Designing a minibinder against an Aeromonas glutathione S-transferase domain protein

A helical surface with exposed aromatic rings and methionines, bordered by charged side chains, poses a double problem. A binder has to cover the greasy parts while offering partners to polar groups that would otherwise be content in water. This was the situation on the target, a glutathione S-transferase C-terminal domain-containing protein from Aeromonas. All structures and binding effects here were model predictions, and experiments might show something different.

Target sequence: MKVYELRRAPNARRVRMFLAEKGIEMEYQQVDLGAGENLAPATIEMWSRFIEFNLWLPTGMAFRHITGFYKDRERVFPEWGEECKQQAQIWFDKLDARLAEVPYIAGERFTIADILALCTIDFGKVVGLRITPEQLHLQDWHDRVSARSSAQA

Starting minibinder, 90 residues: GEDLSSMSLDELIERYANSPDGVEAAVEYMRQLAEEYGLEDEELVEDAALAFANYLLEVYYLRNPGTDPEELLALRAAARRKVKAEFESR

Here is the predicted structure of the unmutated complex.
Amino acid sequence: MKVYELRRAPNARRVRMFLAEKGIEMEYQQVDLGAGENLAPATIEMWSRFIEFNLWLPTGMAFRHITGFYKDRERVFPEWGEECKQQAQIWFDKLDARLAEVPYIAGERFTIADILALCTIDFGKVVGLRITPEQLHLQDWHDRVSARSSAQA
Amino acid sequence: GEDLSSMSLDELIERYANSPDGVEAAVEYMRQLAEEYGLEDEELVEDAALAFANYLLEVYYLRNPGTDPEELLALRAAARRKVKAEFESR
Repeated sequence: MKVYELRRAPNARRVRMFLAEKGIEMEYQQVDLGAGENLAPATIEMWSRFIEFNLWLPTGMAFRHITGFYKDRERVFPEWGEECKQQAQIWFDKLDARLAEVPYIAGERFTIADILALCTIDFGKVVGLRITPEQLHLQDWHDRVSARSSAQA
Repeated sequence: GEDLSSMSLDELIERYANSPDGVEAAVEYMRQLAEEYGLEDEELVEDAALAFANYLLEVYYLRNPGTDPEELLALRAAARRKVKAEFESR
């Protein structure tokens, strides 16, 4: 696997952010982000799965098939990539609507769902997936979560 | 059926990516997850089911070097129709 892939992959950033947030958040939250009664773990797990399927997976497919980054090893199908990009773009609007009602994706607290979404949205820039000026709540959320020290790790 | 909602993502992919039942599995998985967590937003569940079905098709395409790209487009169109029908019939 190429070095660029490892350093720039959304999964690697997600792991780094999670580790950094565990260190920072230990002062302000319960011990267990995904299972504690105080964190509503069912809601966190549900939203993490929705982000994985509707944002992370389509963005990765768009990247591979639009850019052809792995063309030496993988067949490239640009029309498939464009369809996947459109799926991810639709979900920017759905997340914007969600974030009009709650401050973080899974509700009142910053969770792993926000980390996954942030990493995916920033990675999606390589295929032209960008927050639009009309997506005011998504942009506000992105500004807030990007300012966290874990997001810069 | 099977309790798909307790399976990891990796387990689901390994079982269903090479399966003719992949689209049905994606729909059933997302319905079980929605029921388990009390999610009533059918449009959200439908979007997630389609996204997962498309991912399983992608893994199938990558693992089967003889797959015709035109066949993959046809399978994607069929998956979209099938997922939509599953959520309109309820």

In the starting model, binder L9, Y29, M30, A51 and F52 gathered around target F53, while binder L39, L44 and A48 covered target F50. Binder L57, E58, L72 and R76 surrounded target W80. Salt bridges joined binder E43 and D47 to target K94, and binder E58 to target R64. Each step was made on the best design so far, the working design, and compared with it.

The first step was Y29→I + Y37→V + N54→Y + R76→W. All told, this variant was predicted to bind far more weakly. It had no reliable bound arrangement, so only the old contacts could be read. Binder Y29 and Y37 on helix 2 had hydrogen-bonded to target R49 and E45, binder N54 and R76 to target Q87, and R76 had also paired with target E83. Disturbing so much polar chemistry probably hurt, though no single change could be blamed.

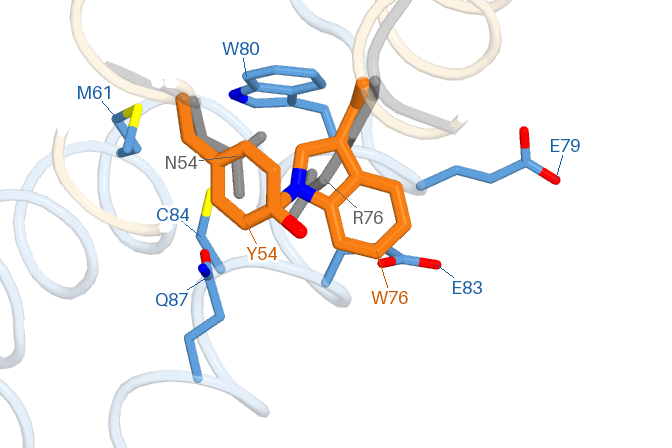
Binder R76→W and N54→Y, laid onto the earlier design's pose near target W80, E83 and Q87, with old side chains gray, new ones orange and target residues blue. Dashes in these pictures mark polar contacts in a single prediction; only those that persist from model to model count as bonds in the text.

When E43→K + Y55→F was introduced into helix 3, predicted binding weakened sharply, and the binder could not be placed with confidence. Lysine put a positive charge where E43 had paired with target K94, which suggested repulsion. Y55 had rested on target L57 and M61, and the cost of removing its hydroxyl could not be separated out.

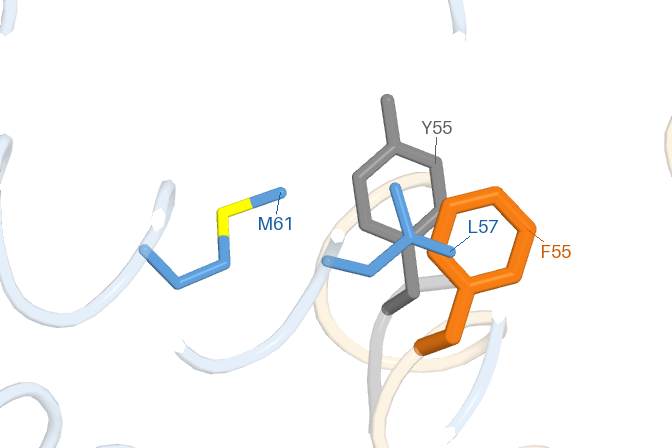
Binder Y55→F beside target L57 and M61.

Predicted affinity for the F52→K + N54→F + P69→I + R76→K variant fell steeply, again with no dependable complex. Binder F52 had lain against target F53, binder P69 against target F77, and binder N54 and R76 against target W80. Burying a lysine's charge is costly, so position 52 was one plausible cause.

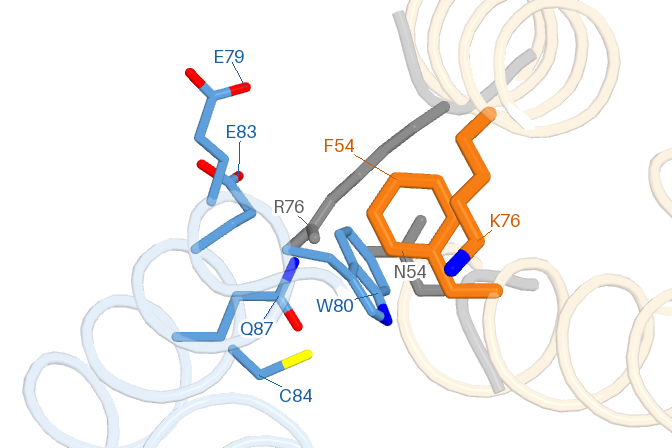
Binder R76→K and N54→F near target W80, E83 and Q87.

In the model, Y37→F + A48→S appeared to leave the binder better at binding. On helix 2, F37 stayed against target A42 and M46 but gave up the hydrogen bond to target E45. On helix 3, S48 still touched target F50 and hydrogen-bonded to target N54, where alanine had offered only its backbone. A small hydroxyl may have suited this polar spot among the rings, although neither change was tested alone. Both entered the working design.

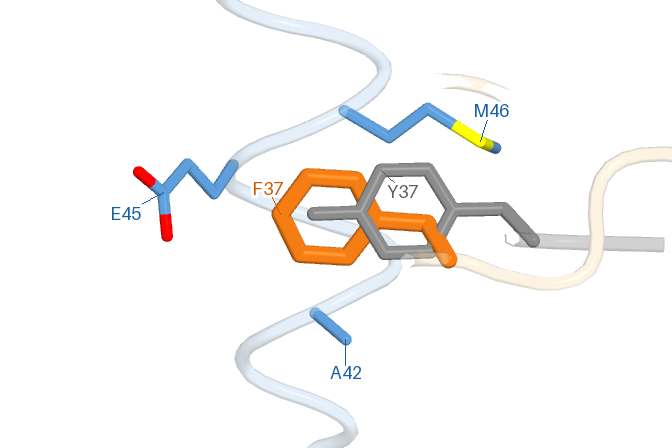
Binder Y37→F beside target A42, E45 and M46.

The D47→N + R76→Y variant was, all told, expected to bind more weakly. Neutral N47 lost the salt bridge to target K94 and only grazed the surface. On helix 4, Y76 kept contact with target W80 but lost arginine's links to target E83 and Q87. The missing charge pairs were a likely explanation.

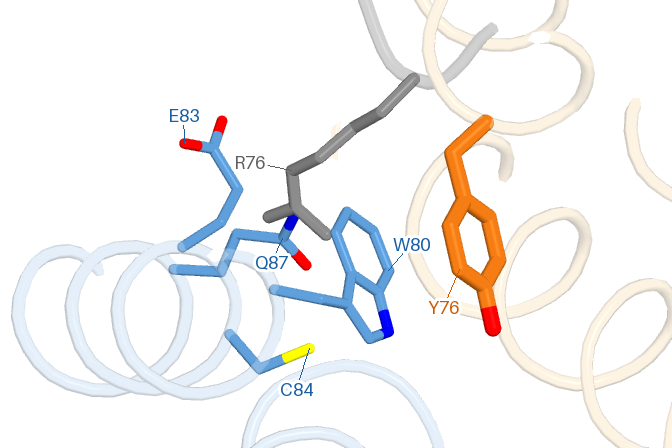
Binder R76→Y near target W80, E83 and Q87.

With F52→N + L62→F introduced into helix 3, modelled binding became far weaker, and no trustworthy placement emerged. L62 had merely brushed target R75, whereas F52 had helped cover target F53. Suspicion again fell on a polar residue at 52, though the added bulk at 62 could also have mattered.

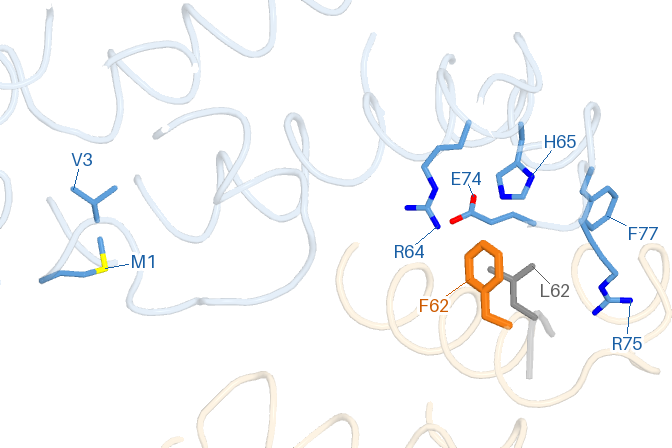
Binder L62→F near target R64, H65, E74 and R75.

Predicted affinity for the L39→F variant rose greatly. In the loop between helices 2 and 3, phenylalanine touched target M46 and F50, just as leucine had. The binder shifted, however, and its M30 left target F50. The ring may have fitted better against the sulfur and aromatic groups there, but the unchanged partners did not explain the size of the gain. F39 joined the working design.

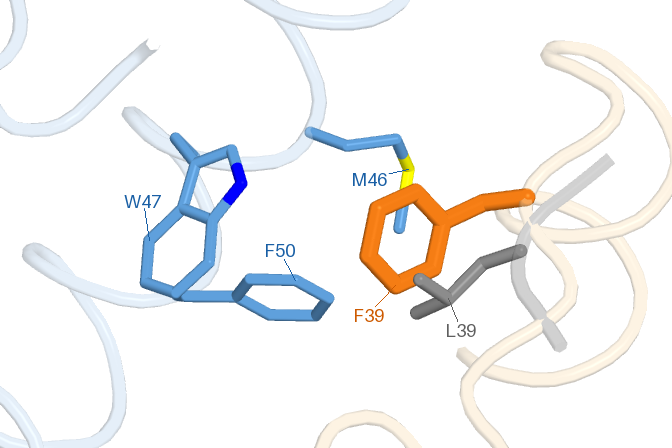
Binder L39→F beside target M46, W47 and F50.

In the model, F39→K + L62→I seemed to leave the binder worse at binding. K39 made no lasting contact, as might be expected of a charge facing the nonpolar target M46 and F50. I62 lost target E74 and only skimmed target R64 and R75. Elsewhere, binder V45 and S48 gained contact with target F50 and F53 respectively, but binder E58 lost its hydrogen bond to target W80.

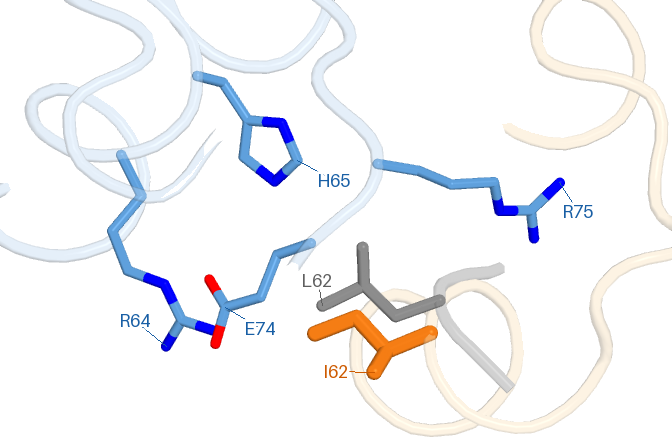
Binder L62→I near target R64, E74 and R75.

Taken together, Y29→R + L44→R + E58→D + L62→F gave much weaker predicted binding. R29 let go of target F53. R44 still lay on target W47, F50 and W91, but brought charge into an aromatic patch. D58 kept the salt bridge to target R64 while losing the hydrogen bond to target W80, and F62 stayed on target E74. The binder also moved, losing contacts with target M46, R49 and F50. The arginines were plausible, unproven culprits.

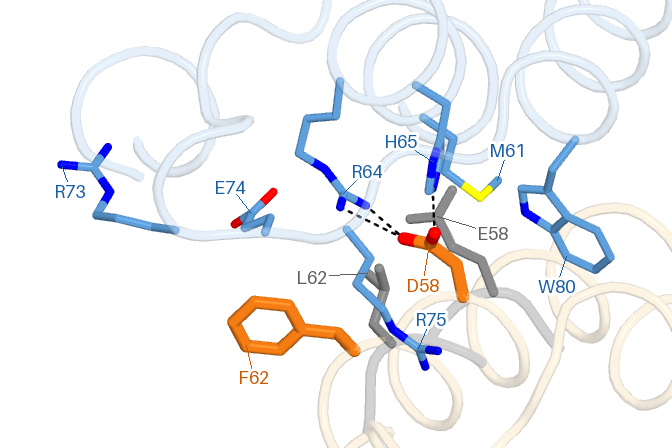
Binder E58→D and L62→F among target M61, R64, H65, E74 and W80.

When F39→V + N54→W was introduced, computed binding stayed about the same. V39 still reached target M46 and F50, binder residue 54 moved from target W80 to Q87, and binder L33 lost target R49. Either a smaller nonpolar residue sufficed at 39 or the tryptophan offset its cost. The working design kept F39 and N54.

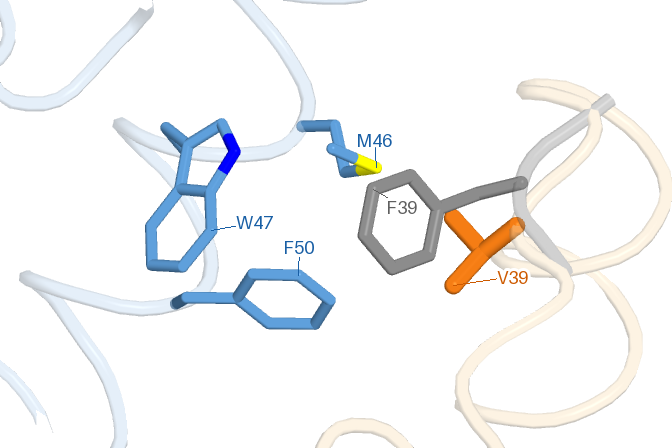
Binder F39→V beside target M46, W47 and F50.

Predicted affinity for the F52→Q + Y61→F variant went down. Q52 still met target F53, and F61, near the end of helix 3, kept tyrosine's contacts with target R75 and F77. The contacts therefore did not explain the decline, although an amide was probably a poorer cover for target F53 than a ring, consistent with the earlier polar replacements at 52.

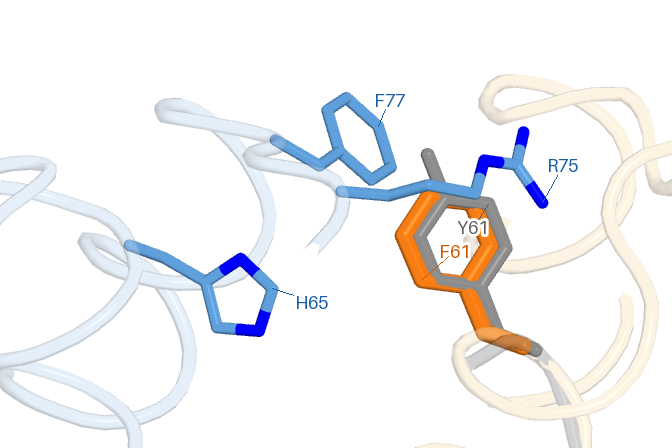
Binder Y61→F near target H65, R75 and F77.

As modelled, Y29→F + A34→F + F39→V + S48→V left the binder far worse at binding, with no credible docked structure. The changes removed the hydroxyls of Y29 and S48, residues that had hydrogen-bonded to target R49 and N54. They also shrank residue 39 and put a large ring where A34 had just reached target M46. Lost polar bonds and crowding were both possible causes.

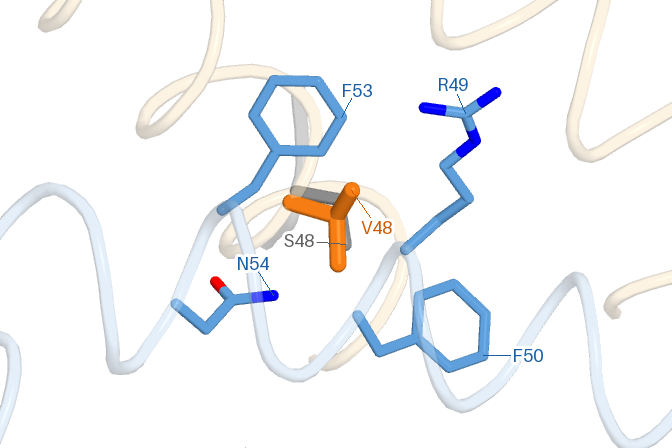
Binder S48→V, laid onto the earlier design's pose near target F50, F53 and N54.

All told, the M30→F + F37→Y + Y61→F + E70→K variant was predicted to bind more strongly. F30 replaced methionine against target F53, perhaps adding favorable contact between rings. The restored Y37 kept target A42, E45 and M46 as neighbors. F61 stayed on target R75 and F77 but lost its backbone hydrogen bond to R75, and residue 70 on helix 4 had no stable target contact before or after. The contacts singled out no cause, and all four changes entered the working design. Since Y61→F was tolerated here, F52→Q looked the likelier problem in their earlier pairing.

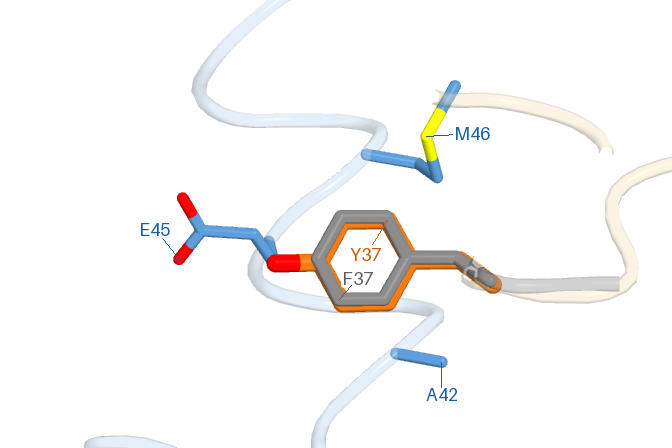
Binder F37→Y beside target A42, E45 and M46.

With E58→D + R76→Q introduced, predicted binding remained about level. The shorter acid kept glutamate's contacts with target M61, R64, H65 and W80. Q76 held on to target W80 but lost E83, and binder L57 slipped off target W80. By then R76 no longer formed a salt bridge, which may have made it easier to replace. Neither change was carried forward.

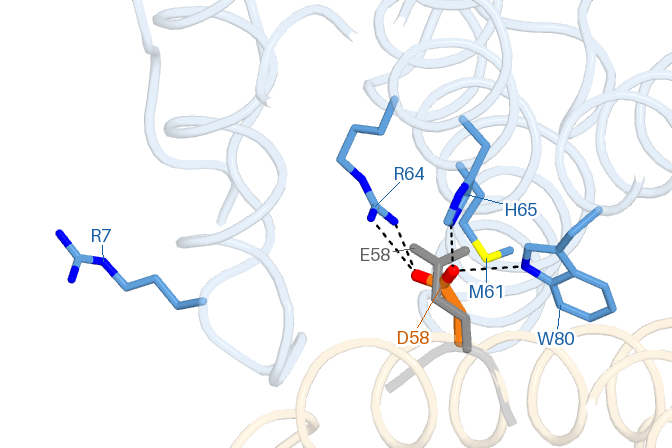
Binder E58→D among target M61, R64, H65 and W80.

Predicted affinity for the Y29→R + F30→W + V45→Y + S48→G variant dropped greatly, and its position on the target was uncertain. Y29 and F30 had covered target F53, V45 had lightly touched target F50, and S48 had bonded to target N54. Larger rings may have crowded this region, while glycine removed a hydroxyl and could have loosened helix 3.

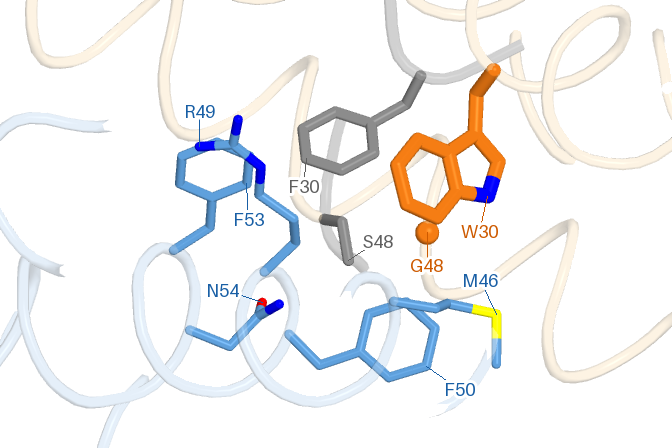
Binder F30→W and S48→G near target R49, F50, F53 and N54.

In the model, F39→V + L44→W appeared to make the binder worse at binding. W44 retained target W47, F50 and W91 and reached further to target K94 and R98, while V39 kept target M46 but lost F50. The wider reach brought no net benefit, perhaps because the fit around target F50 suffered.

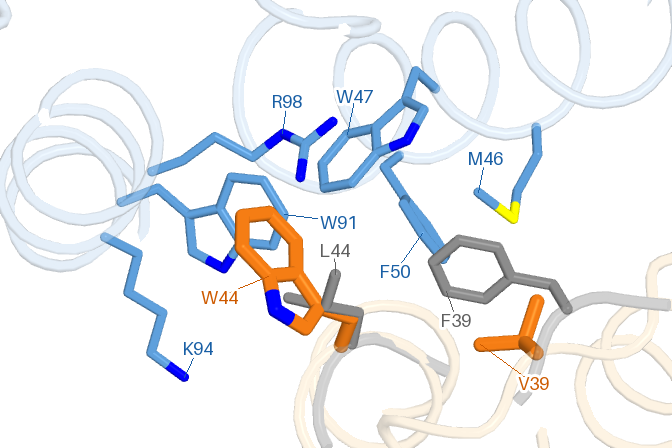
Binder L44→W and F39→V near target M46, W47, F50, W91 and K94.

The best design overall came from the thirteenth step and was predicted to bind far better than the start, with a confidently modelled interface. It carried M30→F + L39→F + A48→S + Y61→F + E70→K, position 37 having returned to tyrosine.

Final sequence: GEDLSSMSLDELIERYANSPDGVEAAVEYFRQLAEEYGFEDEELVEDSALAFANYLLEVYFLRNPGTDPKELLALRAAARRKVKAEFESR

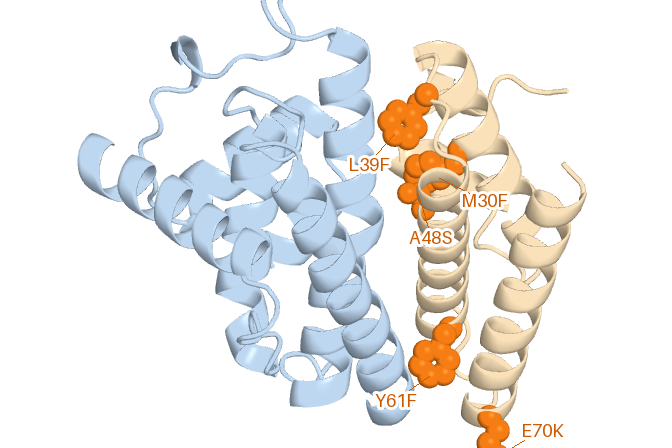
The whole final complex, with the target pale blue, the binder pale orange and side chains that differ from the start as orange spheres.

For this target, the predictions favored a well-fitted nonpolar cover over the exposed rings. That meant aromatic binder residues at 29, 30 and 52 around target F53, leucine at 44 against target W47, F50 and W91, and phenylalanine at 39 against target M46 and F50. Only F39 was shown to help on its own, and valine matched it in one combination. Either tyrosine or phenylalanine served at binder 37 and 61.

Around that cover, the favored designs had a small serine at 48 for target N54, acids at 43 and 47 for target K94, and an acid of either length at 58 for target R64 and H65. Arginine at 76, or glutamine in one combination, suited the edge of target W80. The things to avoid, all inferred from combined changes, were polar residues at 52, positive charges at 29, 39, 43 or 44, loss of the acid at 47, and extra bulk at 34, 44 or 45.